# Fitting an antibody Fv to a DUF2283 protein

Acidic side chains, exposed hydrophobic groups and a basic stretch of helix lie close together on this DUF2283 domain-containing protein from Nostocales. A binder has to cover the greasy parts without stranding the charges between them. All structures and binding outcomes here are model predictions, not measurements.

Target sequence: MQGKLRFEYDSSDDILYINKRPPYPEQEPAEIDYGVLARLNPTTGEIENLEILFFSKRLSQHPLVELPLIADFHFSATA

Starting Fv: VH: QVQLQQSGAELVRPGTSVKMSCKAAGYTLTRFYLGWIKQRPGHGLEWIGDINIRWGGINYNEKFKVKATLTADTSSVTAYMQLSSLTSEDSAIYYCTRFRYFKSQYWGQGTLVTVSA VL: DIVMTQSPSSLAMSVGQKVTLSCKSSQSLEFPELGESLLAWYQQKPGQSPKMLVYFAENRYSGVPDRFIGSGSGTDFTLTISSVQAEDLADYFCQQRHYRRITFGAGTKLELK

This is the structural model for those sequences.
């Protein structure tokens, strides 16, 4: 039942989670920018998860968050 | 009110394993990290690693990657740490903590592990 | 790993005196996007778990008395207790946090004369 990109915010730790699928222990973690963690599929190297630390703190300084990524978006509606 | 409740003290023999727990009491939220800190007299505080309770993502201090195994049970909001091949250098107080920087900061009461022949 | 060096290792003071504790990192702790340093200070009283006093080098954690003053940036940081109280007898640790890499200083023990 994977078909939606999930954004979840943890206000206690100020982390924005962006998940294509639930993270799992076999993924390779990589810090791709200060306070930005990606979790990579161990076979394909594809990014499956992102964690953005200090999310609201970043926005209080500037209403723009840029990530060093290129992505293709697809609608989740499939038959 | 957030509370981290750790399992009781352990007296164990060298060469064995021990598994301790840390329960986040009083919540339904599970999308946070619980971390583990080792404290020995004269050696200060050492970060062992942390685990995301909801999703199981783990970060280890490389120094402890072989010694410690982190797991979690989302339904009980509990993190576990197993220490293997115990030696006297593993005798310490082990804290679980939710010490992400500036919105909440919680520490468990600590679990004393004594490794004795 | 980023090495955190604290000085002095111990210090004896009288109630009401000003105390300055030092913490130095082997690398800059600046968070480039915000210009803040990823440095925290903790207090640990005997038989208790640590408590956060300061985050981002200079921000006092909720409920921490005004006498605790964090300062510094880059690699050099201080925690000042402007007028020491009896309840301030404790070990004090600095901590750096590059994401997923956390190290602590060895601590400073504050004793009352």
């Amino acid at each position: 039942m994977q078909g939606k990109l999930r954004f979840e915010y943890d206000s206690s730790d100020d982390i924005l989670y962006i998940n294509k699928r639930p993270p799992y222990p076999e993924q390779e973690p990589a810090e791709i920018d200060y306070g930005v963690l990606a979790r990579l599929n161990p076979t394909t190297g594809e990014i499956e998860n992102l964690e953005i630390l200090f999310f609201s703190k970043r926005l209080s300084q500037h209403p723009l968050v840029e990530l060093p990524l290129i992505a293709d978006f697809h609608f989740s509606a499939t038959a | 009110q957030v509370q981290l409740q750790q399992s009781g003290a352990e007296l164990v023999r060298p060469g064995t394993s021990v598994k301790m727990s840390c329960k986040a009491a009083g919540y339904t939220l599970t999308r946070f990290y619980l971390g583990w800190i080792k404290q020995r007299p004269g050696h200060g505080l050492e970060w062992i690693g942390d685990i995301n309770i909801r999703w199981g993502g783990i970060n280890y201090n490389e120094k402890f990657k072989v010694k410690a195994t982190l797991t979690a049970d989302t339904s009980s909001v509990t993190a576990y740490m197993q220490l293997s091949s115990l030696t006297s250098e593993d005798s310490a107080i082990y804290y679980c903590t939710r010490f992400r920087y500036f919105k909440s900061q919680y520490w468990g009461q600590g679990t004393l592990v004594t490794v004795s022949a | 790993d980023i090495v955190m060096t604290q000085s002095p290792s111990s210090l004896a003071m009288s109630v009401g005196q000003k105390v300055t504790l030092s913490c130095k990192s082997s690398q800059s702790l600046e968070f480039p996007e915000l210009g803040e340093s990823l440095l925290a200070w903790y207090q640990q009283k005997p038989g208790q778990s640590p408590k956060m006093l300061v985050y981002f080098a200079e921000n006092r954690y909720s409920g921490v008395p005004d006498r605790f003053i964090g300062s510094g940036s880059g690699t050099d940081f201080t925690l000042t207790i402007s007028s020491v109280q009896a309840e301030d007898l404790a070990d004090y640790f600095c901590q750096q946090r590059h994401y997923r890499r956390i190290t602590f200083g060895a601590g400073t023990k504050l004793e009352l004369k």

Numbering runs sequentially along each chain. Binder residues carry HC (heavy chain) or LC (light chain), and unprefixed residues belong to the target. Each design is compared with the parent, the best design up to that point.

## HC Y33V

The starting Fv has no reliable placement on the target, so HC Y33, in CDR-H1, has no known partner. Replacing its ring with valine leaves the prediction about level. The complex stays unresolved, and the parent stands.

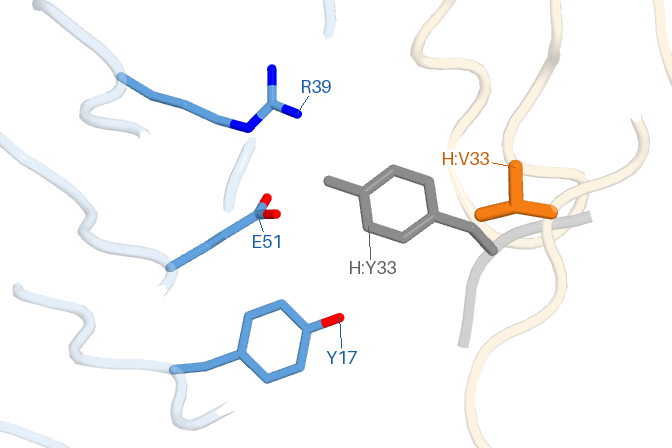
HC Y33V near target Y17, R39 and E51, with the old side chain gray, the new one orange and target residues blue. Each close-up shows one of several predicted models, with close polar atoms joined by dashes; only those that persist from model to model count as bonds in the text.

## HC S104L + LC F56Y

These edits add bulk in CDR-H3 and a hydroxyl in CDR-L2, at positions with no assignable contacts. The calculation has no real preference. No dependable pose emerges, and neither edit is kept.

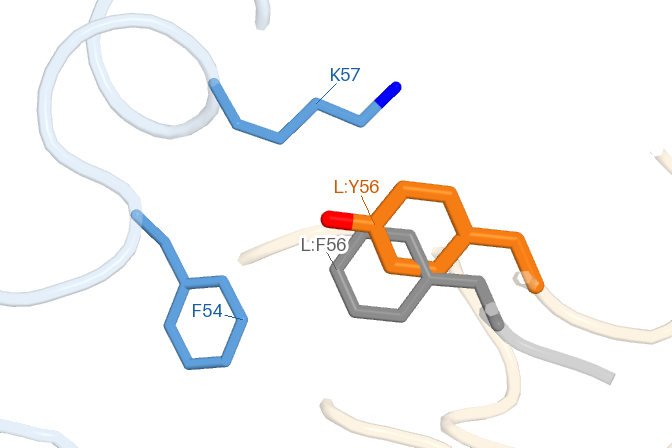
LC F56Y beside target F54 and K57.

## HC R100A + HC K103L

Two CDR-H3 residues, their partners still unknown, lose their positive charges. The design comes out behind in the prediction and is dropped. Basic groups may suit this acid-rich target, but without a pose that is a guess.

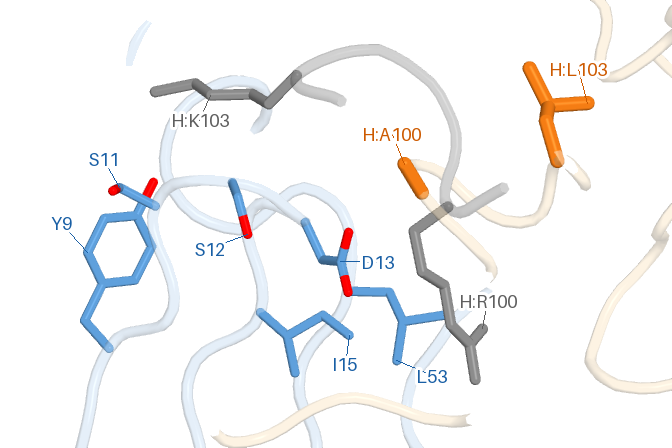
HC R100A + HC K103L with target S11, S12 and D13.

## HC R31K + LC Y99F

In the still unplaced parent, CDR-H1 trades one cation for another and CDR-L3 loses a hydroxyl. This design is favored by the calculation and becomes the parent.

A pose now appears. HC K31 forms a salt bridge with E8 and touches D10, while LC F99 lies against E31, D33, Y34 and G35. Charge pairing and ring packing both look sensible, though either edit could be responsible.

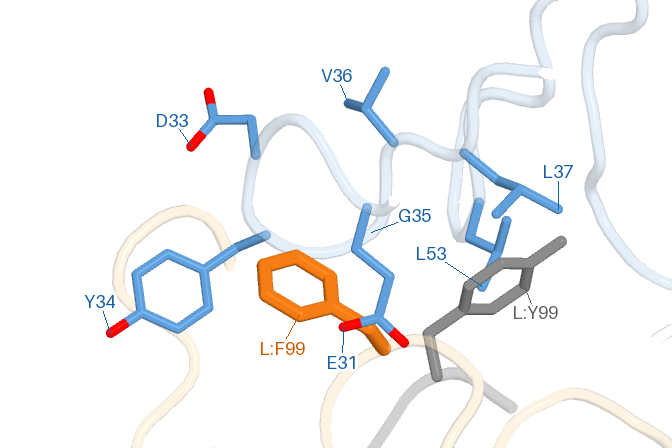
LC Y99F against target E31, D33, Y34 and G35.

## LC L34G + LC R97K

LC L34, in CDR-L1, rests on F54, K57 and R58, whereas LC R97, in CDR-L3, only grazes L53. By the model, the edited Fv is less likely to bind, so the parent stays. The pose becomes uncertain again. Removing leucine's packing surface is the more obvious suspect, but the edits are not separated.

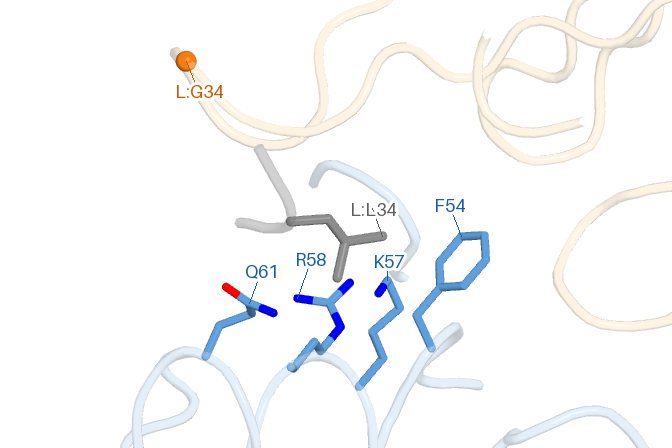
LC L34G overlaid on the parent's pose, with target F54, K57, R58 and Q61.

## HC W55M + HC Y101H + LC F99H

Three aromatics change: HC W55 (CDR-H2) on E8 and P23, HC Y101 (CDR-H3) on D14, L53 and F54, and LC F99 on the stretch from E31 to G35. The prediction hardly moves, and the parent is retained.

HC M55 finds Y17 and P23, HC H101 shifts to D13, and LC H99 just brushes E31. The contacts do not explain why losing so much packing costs nothing evident.

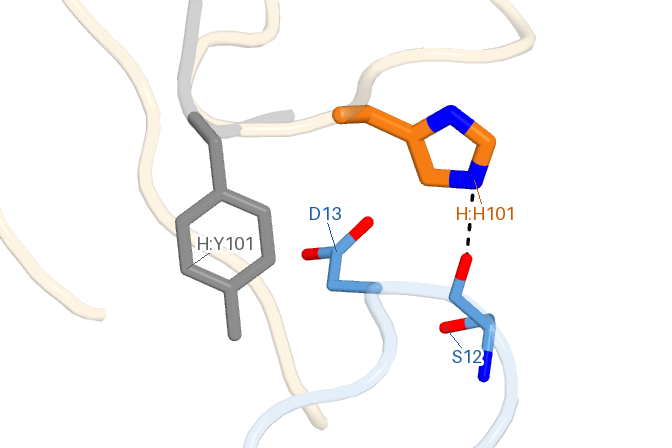
HC Y101H near target S12 and D13, with the parent overlaid on the variant's pose.

## HC F102Y + LC L34F

HC F102, in CDR-H3, touches F54, and LC L34 covers F54, K57 and R58. The pair comes out ahead in the prediction, and both edits carry forward.

HC Y102 keeps F54 and hydrogen-bonds to D14. LC F34 lies along helical K57, R58 and Q61, whose long side chains offer a ring plenty of carbon. Either could help. Elsewhere, HC R98 gains a hydrogen bond to S12, while HC K31 exchanges its E8 salt bridge for a backbone hydrogen bond to Y17.

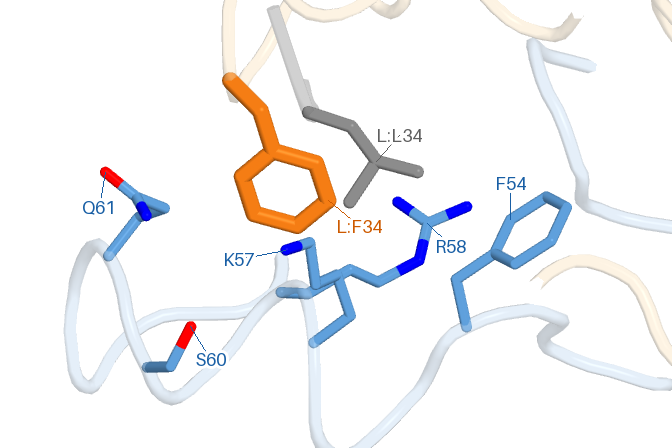
LC L34F beside target F54, K57, R58 and Q61.

## LC P32Q + LC F34D + LC F99R

Polar side chains replace LC P32 on Y34, LC F34 on the helix, and LC F99 on E31, D33 and Y34. The calculation strongly disfavors the design, which loses its defined pose and is discarded. The new charges look complementary to their neighbors, but apparently cannot make up for the combined loss of packing.

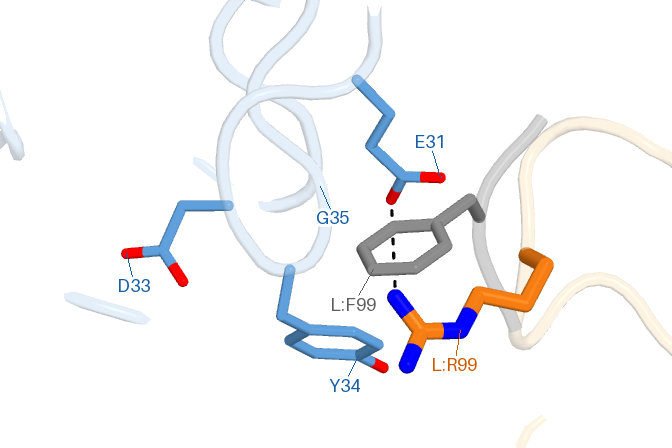
LC F99R with target E31, D33, Y34 and G35.

## HC K31N + HC W55Y

HC K31 hydrogen-bonds to Y17 and the Y9 backbone and touches D10. HC W55 sits on Y17 and P23. The model rates this variant less likely to bind, and it is set aside.

Both new residues hydrogen-bond to E8. HC N31 still touches Y17, but HC Y55 leaves it, packing on P22 and P23. The lost charge or the smaller ring may outweigh the new bonds.

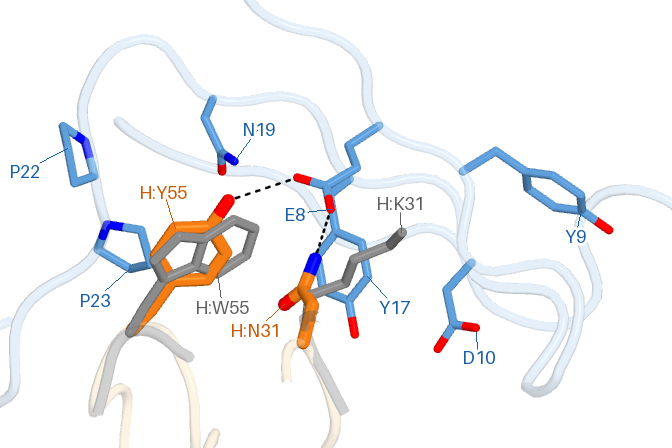
HC K31N + HC W55Y among target E8, Y17, P22 and P23.

## HC F32R + HC K103I + LC E33Q

HC F32 skims D10 and D13, HC K103 hydrogen-bonds to the S11 backbone, and LC E33 pairs with R58. Together the edits fall behind in the prediction, leaving the parent in place.

HC R32 gains a salt bridge with D13 and a hydrogen bond to S12. However, HC I103 has no stable partner, LC Q33 only brushes Q61, and HC Y102 releases D14. The losses plausibly exceed the gains.

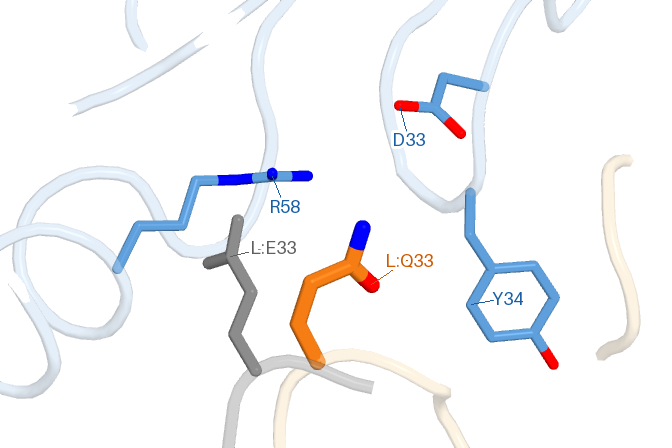
LC E33Q near target D33, Y34 and R58.

## HC I58E + LC E36N

HC I58, in CDR-H2, packs on P25 and bonds through its backbone to R39. LC E36, in CDR-L1, pairs with K57. This design is far less likely to bind, by the model, and is dropped. No trustworthy pose survives, perhaps because a nonpolar contact and a salt bridge go at once.

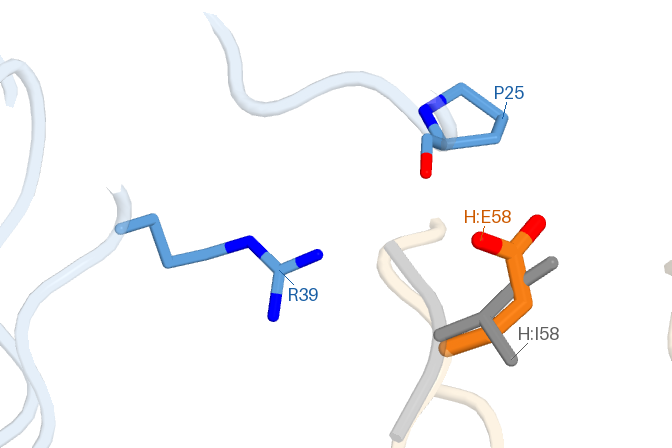
HC I58E overlaid on the parent's pose, with target P25 and R39.

## LC F34S

Serine alone replaces the ring lying on K57, R58 and Q61. The design comes out far behind in the prediction, and phenylalanine stays. With this one edit the model can no longer place the Fv. Along with the glycine and aspartate variants, that suggests the helix needs a large hydrophobic partner.

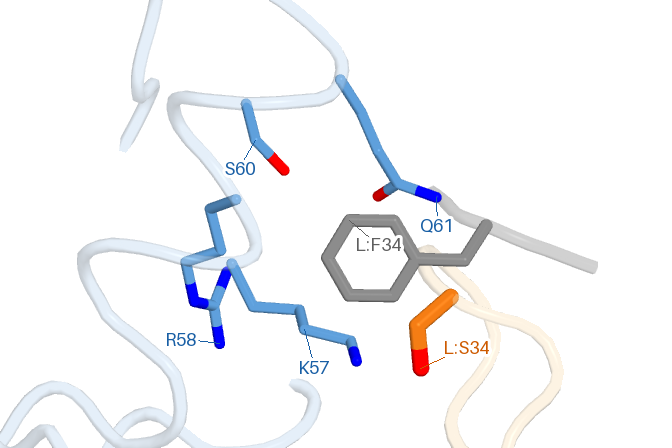
LC F34S beside target K57, R58 and Q61.

## LC L29F

LC L29, in CDR-L1, has no consistent contact with the target. Phenylalanine here is disfavored by the calculation and is not adopted.

LC F29 hydrogen-bonds to Y34 through its backbone, and HC K65 gains a salt bridge with E28. Meanwhile HC K31 loses its bond to Y17, and HC R98 its bond to S12. The ring may shift the Fv without adding useful packing.

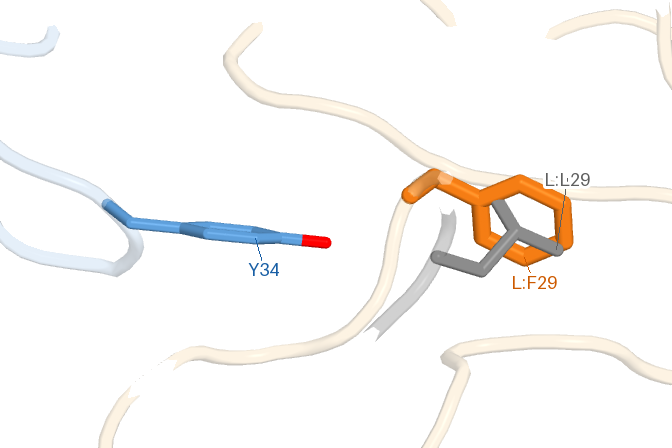
LC L29F near target Y34.

## HC Y101L + LC F31D + LC F56Q

These edits remove the rings of HC Y101 on F54, LC F31 on Y34, F54 and R58, and LC F56 on K57. Predicted binding drops sharply, so the parent is kept. The pose is lost too, probably because this patch depends on aromatic cover, though no single ring can be blamed.

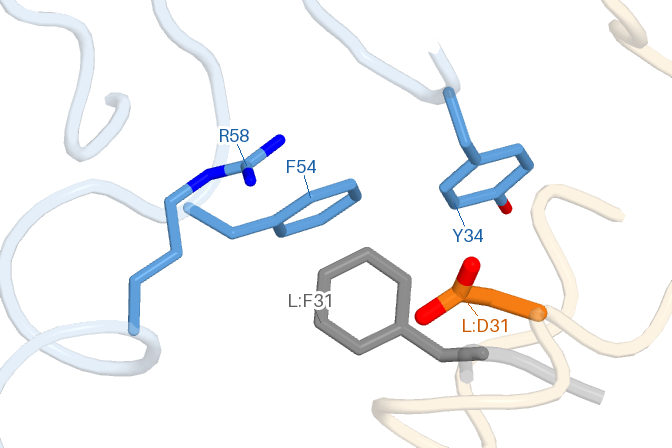
LC F31D with target Y34, F54 and R58.

## HC G57A

HC G57, in CDR-H2, makes only glancing contact with Y24, P25 and R39. With a methyl group added, the Fv is more likely to bind, by the model, and becomes the parent.

HC A57 packs on R39, although HC K31 loses D10 and its bond to Y17, and HC R100 its bond to S12. The methyl may fill a small gap or steady the loop.

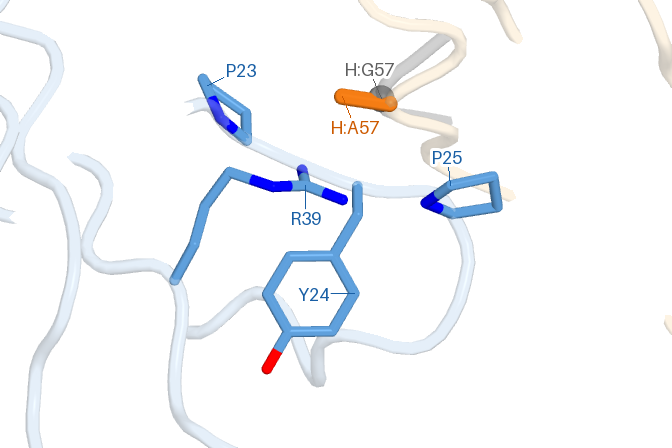
HC G57A beside target Y24, P25 and R39.

## HC G56E + LC L29F + LC R100L

HC G56 grazes P25, and LC L29 has no regular partner. LC R100, in CDR-L3, forms a salt bridge with E51 and a backbone hydrogen bond to E31. The calculation favors the combination, and all three edits are kept.

HC E56 packs on P25, and LC F29 again bonds to Y34. LC L100 retains the backbone bond and trades the salt bridge for packing on P29 and L37, a natural setting for leucine. Salt bridges also form from HC K31 to E8 and from HC K65 to E28. Since LC L29F was disfavored alone in an earlier parent, it may be a passenger or depend on context.

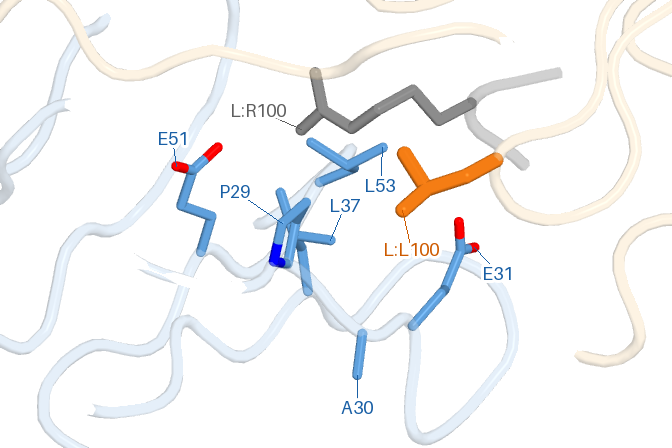
LC R100L among target P29, E31, L37 and E51.

## HC W55Y

HC W55 still spans Y17 and P23. Tyrosine, now tested alone, comes out behind in the prediction and is not kept.

HC Y55 again settles on P22 and P23, and neighboring HC R54 loses its salt bridge with E8. Reaching Y17 may be what matters, since methionine managed that in a design that held level.

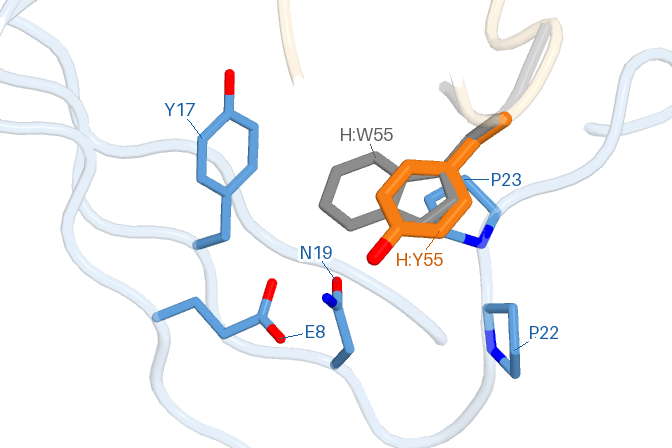
HC W55Y near target E8, Y17, P22 and P23.

## The resulting Fv

The best design carries HC R31K + HC G56E + HC G57A + HC F102Y + LC L29F + LC L34F + LC Y99F + LC R100L. It is far ahead of the start in the prediction, though the modelled interface is only moderately confident.

Final Fv: VH: QVQLQQSGAELVRPGTSVKMSCKAAGYTLTKFYLGWIKQRPGHGLEWIGDINIRWEAINYNEKFKVKATLTADTSSVTAYMQLSSLTSEDSAIYYCTRFRYYKSQYWGQGTLVTVSA VL: DIVMTQSPSSLAMSVGQKVTLSCKSSQSFEFPEFGESLLAWYQQKPGQSPKMLVYFAENRYSGVPDRFIGSGSGTDFTLTISSVQAEDLADYFCQQRHFLRITFGAGTKLELK

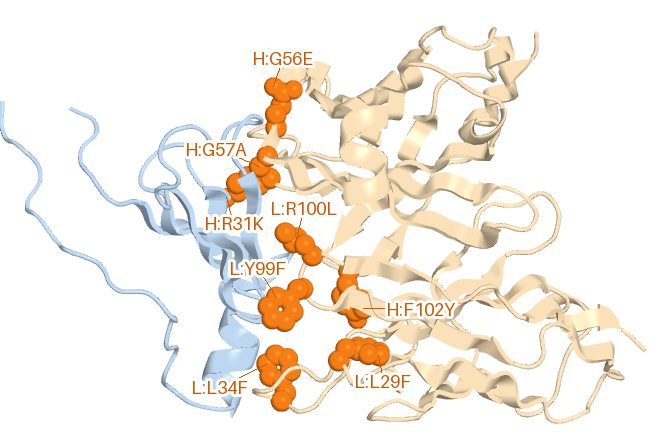
The final complex, with the target pale blue, the binder pale orange and side chains that differ from the start as orange spheres.

## What this target wants

The predictions favor hydrophobic cover over Y34, F54 and the adjoining helix. The clearest case is a large nonpolar residue at LC 34, supported by rings at LC F31, LC F56, LC F99 and HC Y101. LC L100 extends that cover to P29 and L37. In CDR-H2, they favor tryptophan over tyrosine at HC 55 and alanine over glycine at HC 57, with HC I58 resting on P25.

Around this packing, the modelled charges are complementary: HC K31 and HC R54 meet E8, HC R98 and HC R100 meet D13, and LC E33 and LC E36 meet R58 and K57. Most were never tested individually.

The calculations argue against small or polar residues at LC 34, against neutralizing those paired charges, and against replacing the light chain's packing rings with charged groups merely because an opposite charge lies nearby.